# Fitting an antibody to a HicB-like antitoxin

The starting design was an antibody Fv that sat on its target in no reliably defined way. That target was a HicB-like antitoxin domain-containing protein from Cytophagales, possibly just one domain of it.

Target sequence: MHEMKSRNYKVHITKQEDGGYMANIPSLQHCFSFGETIEEAIEHVKEALEGVLMVMEEKGLPIPDDNDVIEASITISESSSKNRLSNLVSA

Starting design: VH: EVQLVESGGGLVQPDGSLRLSCAVSGYSIKNSLFHNWIRQAPGKGLEWVASVLNEDYSTYNPSVKGRITISRDDSKNTFYLQMNSLRAEDTAVYYCARTRYKKGALFMAVWGQGTLVTVSS VL: DIQLTQSPSSLSASVGDRVTITCRASQSLSLYVFGSLNWYQQKPGKAPKLLIYAASNLQSGVPSRFSGSGSGTDFTLTISSLQPEDFATYYCQQSNSYTATFGQGTKVEIK

All structures and binding effects here were predicted by computer, not measured in a laboratory. Residues are numbered sequentially along each chain, not by an antibody scheme.

## CDR-H3 and the CDR1 loops

The first design carried heavy-chain K103Y in CDR-H3, where the lysine had no dependable contacts. Predicted affinity stayed about level, and the swap was dropped. The tyrosine hydrogen-bonded to target E36 through its backbone, a contact that needs no particular side chain.

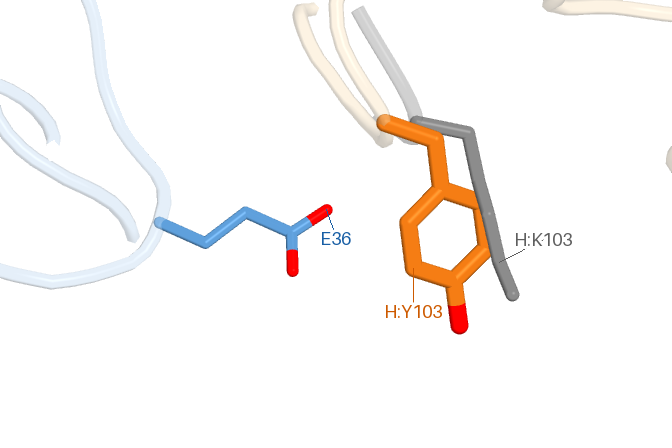
Heavy-chain K103Y beside target E36, with the old side chain in gray, the new one in orange and the target in blue. Here and below, any dashes link polar atoms that lie close in one sampled model; some don't hold up in repeat predictions, and the text doesn't count them.

Heavy-chain Y101T and G104R came next, at two more CDR-H3 positions without known partners. The modelled interaction got weaker. The antibody's placement remained uncertain, so contacts could not explain why.

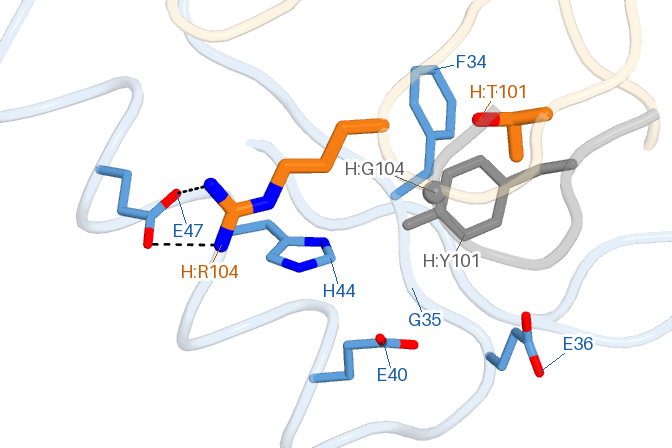
Heavy-chain Y101T and G104R near target F34, G35, E36, E40, H44 and E47.

Another design combined heavy-chain Y27K and G104R with light-chain F34N, again replacing residues with no established contacts. Predicted affinity increased, and this became the best design so far. The antibody now had a defined position: heavy-chain K27 lay against target E17 and formed a salt bridge with D18, heavy-chain R104 touched and hydrogen-bonded to target H44, and light-chain N34 hydrogen-bonded to target S33. These polar pairings plausibly anchored it, though no single swap could take the credit.

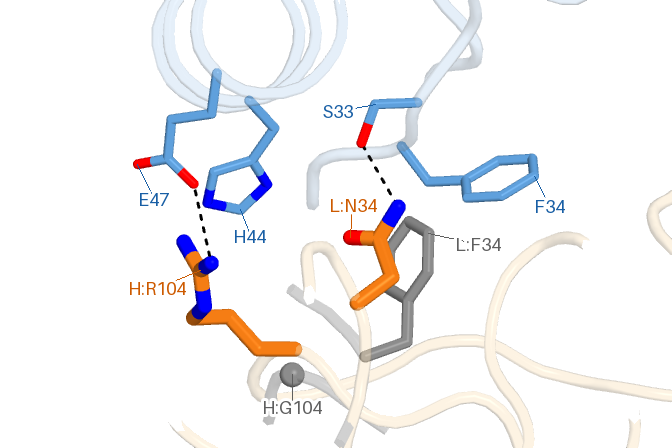
Light-chain F34N and heavy-chain G104R with target S33, F34, H44 and E47.

## CDR-H1 and the surface around target E17

With those three swaps in place, heavy-chain H35Q changed a histidine that had no lasting contact with the target. The prediction hardly moved, and histidine stayed. Glutamine did not engage the target either, which probably explained the indifference.

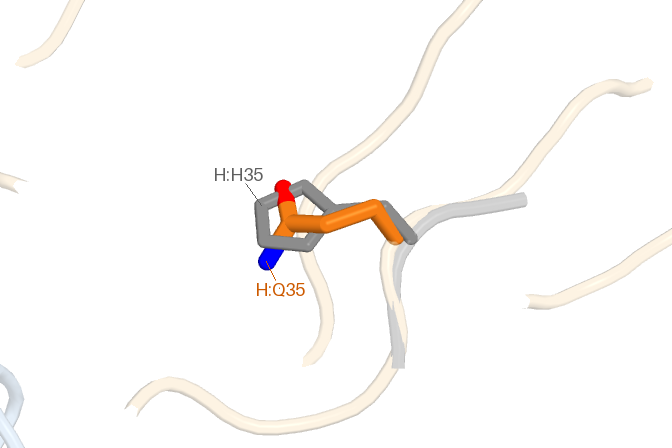
Heavy-chain H35Q, with no target residue near enough to draw.

Heavy-chain K27Y put the original tyrosine back in place of the lysine that met target E17 and D18. The result was a predicted loss. Tyrosine only grazed E17, and although heavy-chain R100 gained a salt bridge to target D18, that did not compensate. These adjacent acidic residues appeared to favor a positive charge at heavy-chain position 27.

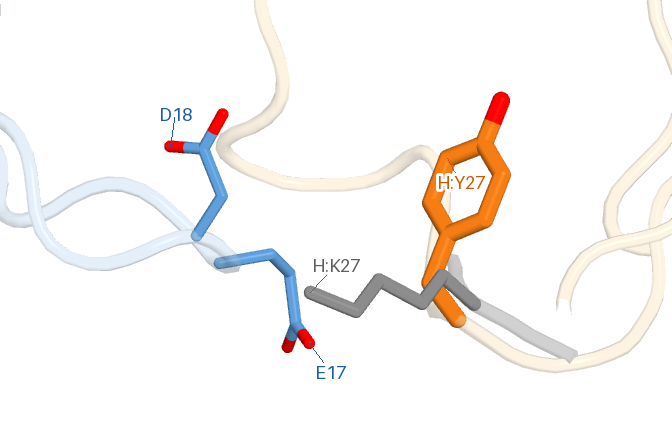
Heavy-chain K27Y next to target E17 and D18.

Heavy-chain L33Q replaced a leucine resting on target Q16 and F34. Predicted affinity decreased sharply, and the antibody no longer held a clear position. A polar amide was likely a poor substitute for hydrocarbon against the target's phenyl ring.

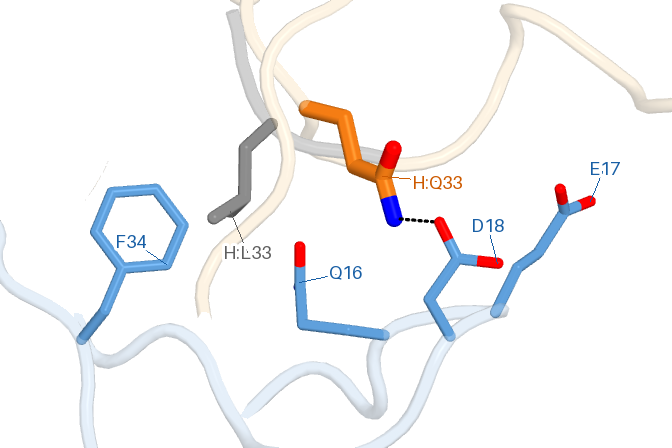
Heavy-chain L33Q among target Q16, E17, D18 and F34.

The next design paired heavy-chain S32T and Y101T. The serine had brushed target Q16 and E17, while the tyrosine had covered target F34 and G35. This design was expected to be a weaker binder and was set aside. On the heavy chain, T32 settled against target E17 and R100 gained a salt bridge to target D18, but T101 made no consistent contact. Losing the ring's coverage may have mattered in this setting, though the two swaps were not separated.

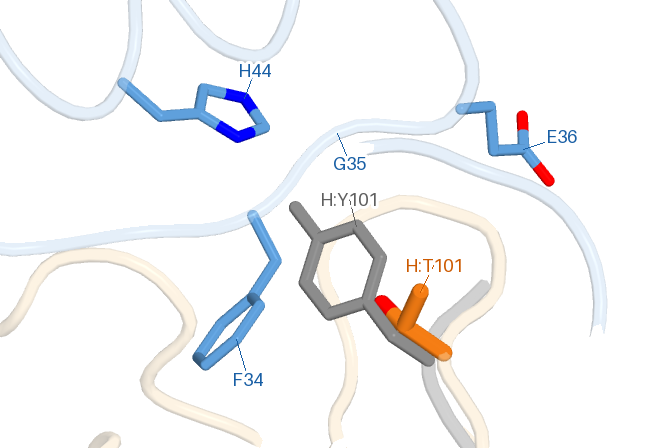
Heavy-chain Y101T with target F34, G35, E36 and H44.

Heavy-chain S28D altered a serine lying against target E17. The modelled interaction was about as strong as before, so serine was retained. Aspartate kept the contact while bringing two negative charges together, suggesting that this spot tolerated some repulsion.

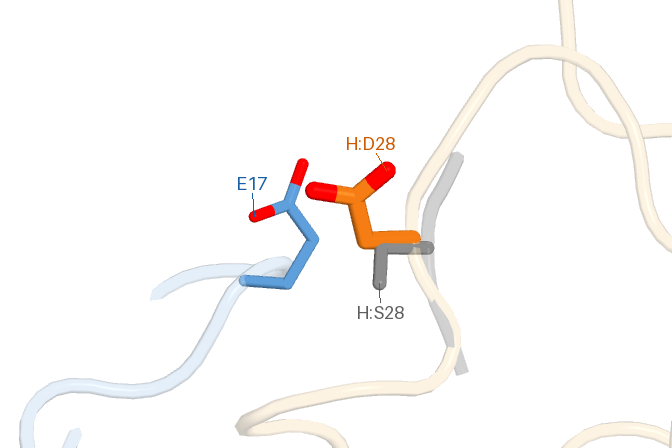
Heavy-chain S28D alongside target E17.

## The loops around target H30 to E36

Heavy-chain K27W and Y57K were tried with light-chain Y98W. The lysine had engaged target E17 and D18, the heavy-chain tyrosine had rested on target H30 and F32, and the light-chain tyrosine had just reached target H30. A large predicted loss followed, leaving no trustworthy arrangement of the complex. Removing a salt bridge and an aromatic contact together was a plausible cause, but the blame could not be divided.

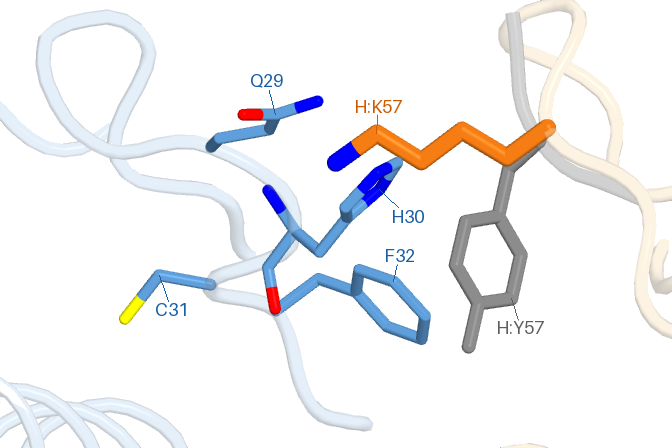
Heavy-chain Y57K, overlaid on the earlier design's pose, with target Q29, H30, C31 and F32.

Heavy-chain Y101T was then combined with heavy-chain K103G. The tyrosine had lain over target F34 and G35, and the lysine's backbone had hydrogen-bonded to target E36. The modelled interaction got stronger, and both swaps were carried forward.

Glycine preserved the backbone bond, while threonine only skimmed target F34 and E36. Light-chain V33 gained contact with target A48, and light-chain N34 pressed against target S33 and hydrogen-bonded to the backbone of target F32. Meanwhile, heavy-chain F34 lost contact with target F34, and heavy-chain R104 lost its hydrogen bond to target H44. A less bulky, more flexible CDR-H3 may have let the light chain settle closer, an effect attributable only to the pair.

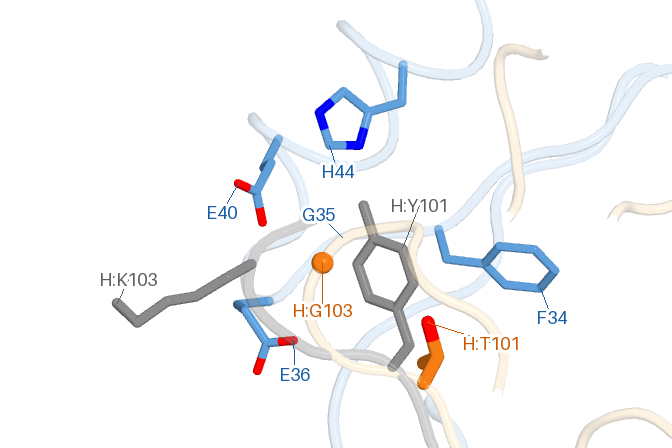
Heavy-chain Y101T and K103G with target F34, G35, E36, E40 and H44.

## Along CDR-H1

On this new background, heavy-chain H35Q again replaced a histidine without a regular target partner. Predicted affinity was essentially unchanged, and the swap was left out. As before, glutamine found no steady contact.

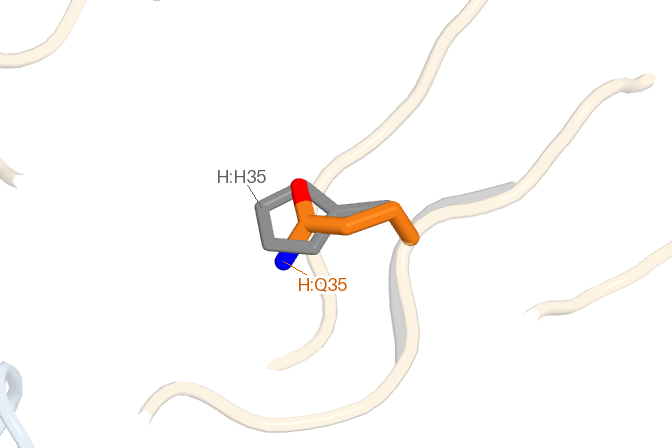
Heavy-chain H35Q, with no target residue within drawing range.

Heavy-chain S28T added a methyl group to the serine beside target E17. It brought a predicted gain and became part of the best design so far. Threonine touched the same residue, so the contacts offered no clear explanation; its branched side chain may have fitted more snugly or steadied the loop.

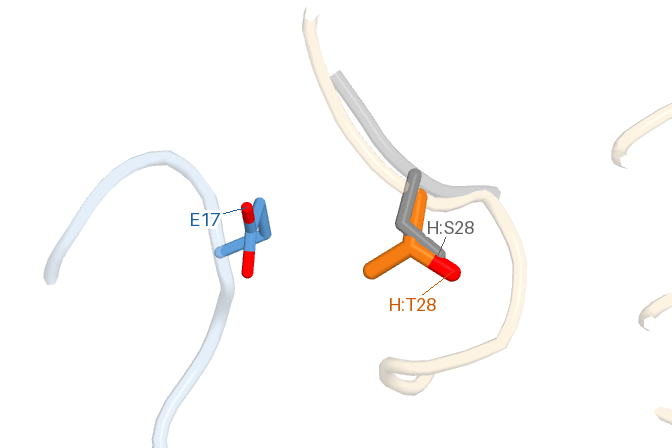
Heavy-chain S28T beside target E17.

Heavy-chain S32T was next tried alone, with the serine now resting on target M22. The design was expected to bind about equally well, and serine stayed. Threonine touched target T14 and M22 and made a backbone hydrogen bond to target Q16, while heavy-chain T28 gained one to target E17. These extra contacts did not translate into a better prediction.

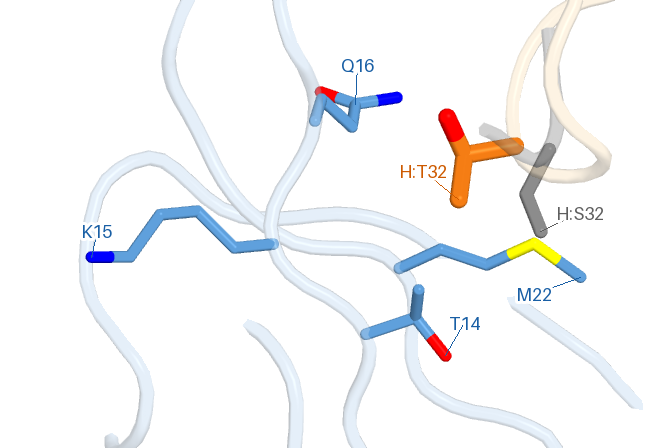
Heavy-chain S32T with target T14, K15, Q16 and M22.

## From the target's helix to its acidic loop

Heavy-chain R100M was paired with light-chain V33Y. The arginine had touched target D18 and hydrogen-bonded to its backbone, and the valine had sat against target E47 and A48 in a helix. Predicted affinity decreased, and neither swap was kept.

Methionine still touched D18 but lacked the hydrogen bond, and tyrosine reached only A48. Heavy-chain T28 traded its packing against target E17 for a backbone hydrogen bond, heavy-chain N31 gained a backbone bond to the same residue, and light-chain Y98 met target H30. Either the lost charge beside an acid or the added bulk against the helix could have outweighed those additions.

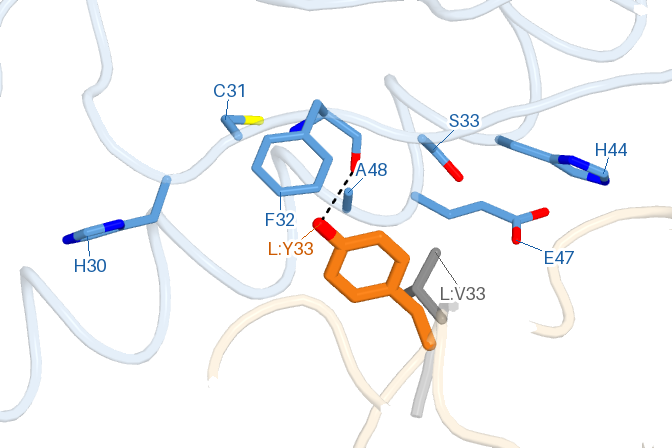
Light-chain V33Y with target H30 to S33, H44, E47 and A48.

Heavy-chain R104G restored the starting glycine where arginine lay along target H44 and formed a salt bridge with E47. The modelled interaction became far weaker, and the antibody's position grew uncertain. This single swap suggested that the arginine's reach and charge anchored this design to the helix, although a second glycine in a row may also have loosened the loop.

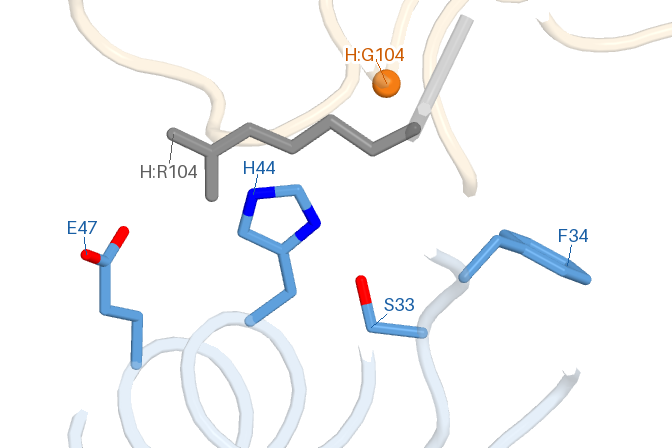
Heavy-chain R104G near target S33, F34, H44 and E47.

## The base of CDR-H1

Heavy-chain L33P replaced the leucine, which by now touched only target Q16. Predicted affinity increased, and proline was adopted. It contacted both Q16 and F34 of the target, and heavy-chain N31 gained a backbone-to-backbone hydrogen bond with target E17. Unlike glutamine, proline kept this position nonpolar, and its ring probably held the loop in a suitable shape.

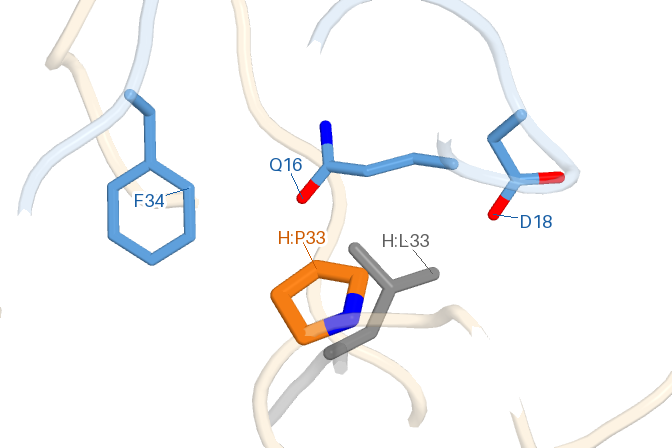
Heavy-chain L33P with target Q16, D18 and F34.

Heavy-chain H35Q was tried with that proline nearby, the histidine still making no stable target contact. There was no clear predicted gain or loss, so histidine remained. Glutamine stayed unengaged, while heavy-chain T28 lost its packing against target E17 and heavy-chain R100 its hydrogen bond to the backbone of target D18, apparently at little cost.

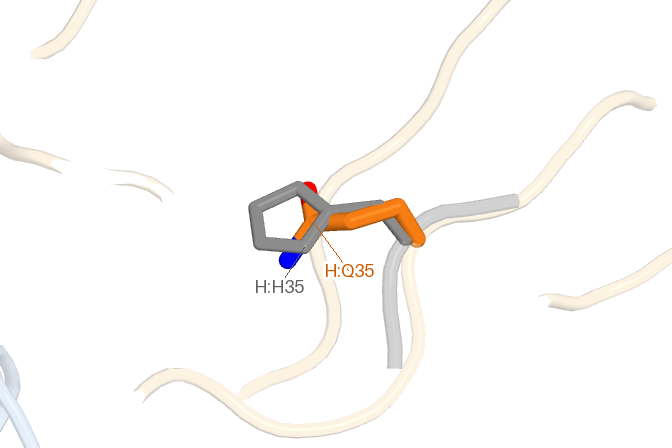
Heavy-chain H35Q, with no target residue close enough to show.

## What this target wants from a binder

The best design overall carried heavy-chain Y27K, S28T, L33P, Y101T, K103G and G104R, plus light-chain F34N. It had a confidently modelled interface and was expected to be a far stronger binder than the start.

Final design: VH: EVQLVESGGGLVQPDGSLRLSCAVSGKTIKNSPFHNWIRQAPGKGLEWVASVLNEDYSTYNPSVKGRITISRDDSKNTFYLQMNSLRAEDTAVYYCARTRTKGRALFMAVWGQGTLVTVSS VL: DIQLTQSPSSLSASVGDRVTITCRASQSLSLYVNGSLNWYQQKPGKAPKLLIYAASNLQSGVPSRFSGSGSGTDFTLTISSLQPEDFATYYCQQSNSYTATFGQGTKVEIK

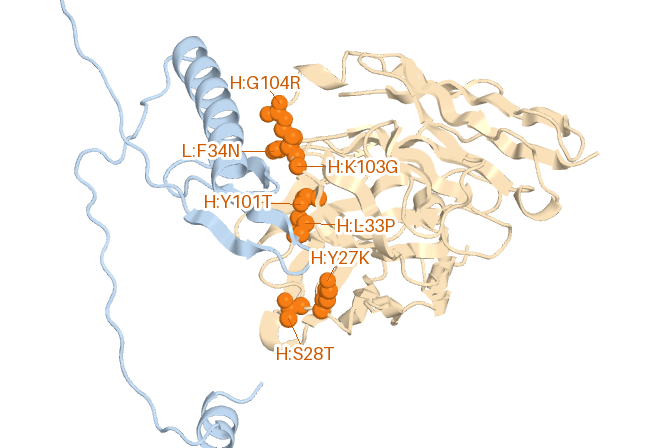
The whole final complex, with the target in pale blue, the antibody in pale orange and side chains that differ from the start as orange spheres.

The predictions favor positive charge at two acidic sites. Heavy-chain K27, R98 and R100 gathered around target D18, while heavy-chain R104 lay along target H44 and paired with E47. Single reversions supported K27 and especially R104.

Between those sites, they favor nonpolar side chains against the target's strands. Heavy-chain P33 and L106 met target F34, and heavy-chain F34, L53 and Y57 surrounded target F32. Compact residues completed the fit: threonine at heavy-chain 28, threonine and glycine together at heavy-chain 101 and 103, valine at light-chain 33, and a hydrogen-bonding asparagine at light-chain 34.

The predictions argue against glutamine at heavy-chain 33, aromatic replacements for heavy-chain K27 and removal of heavy-chain R104. Less certainly, since they came only in combinations, they discourage heavy-chain Y57K and R100M and light-chain V33Y and Y98W. The swaps tried at heavy-chain 32 and 35 offered no predicted benefit, and extra contacts alone were no guarantee of higher predicted affinity.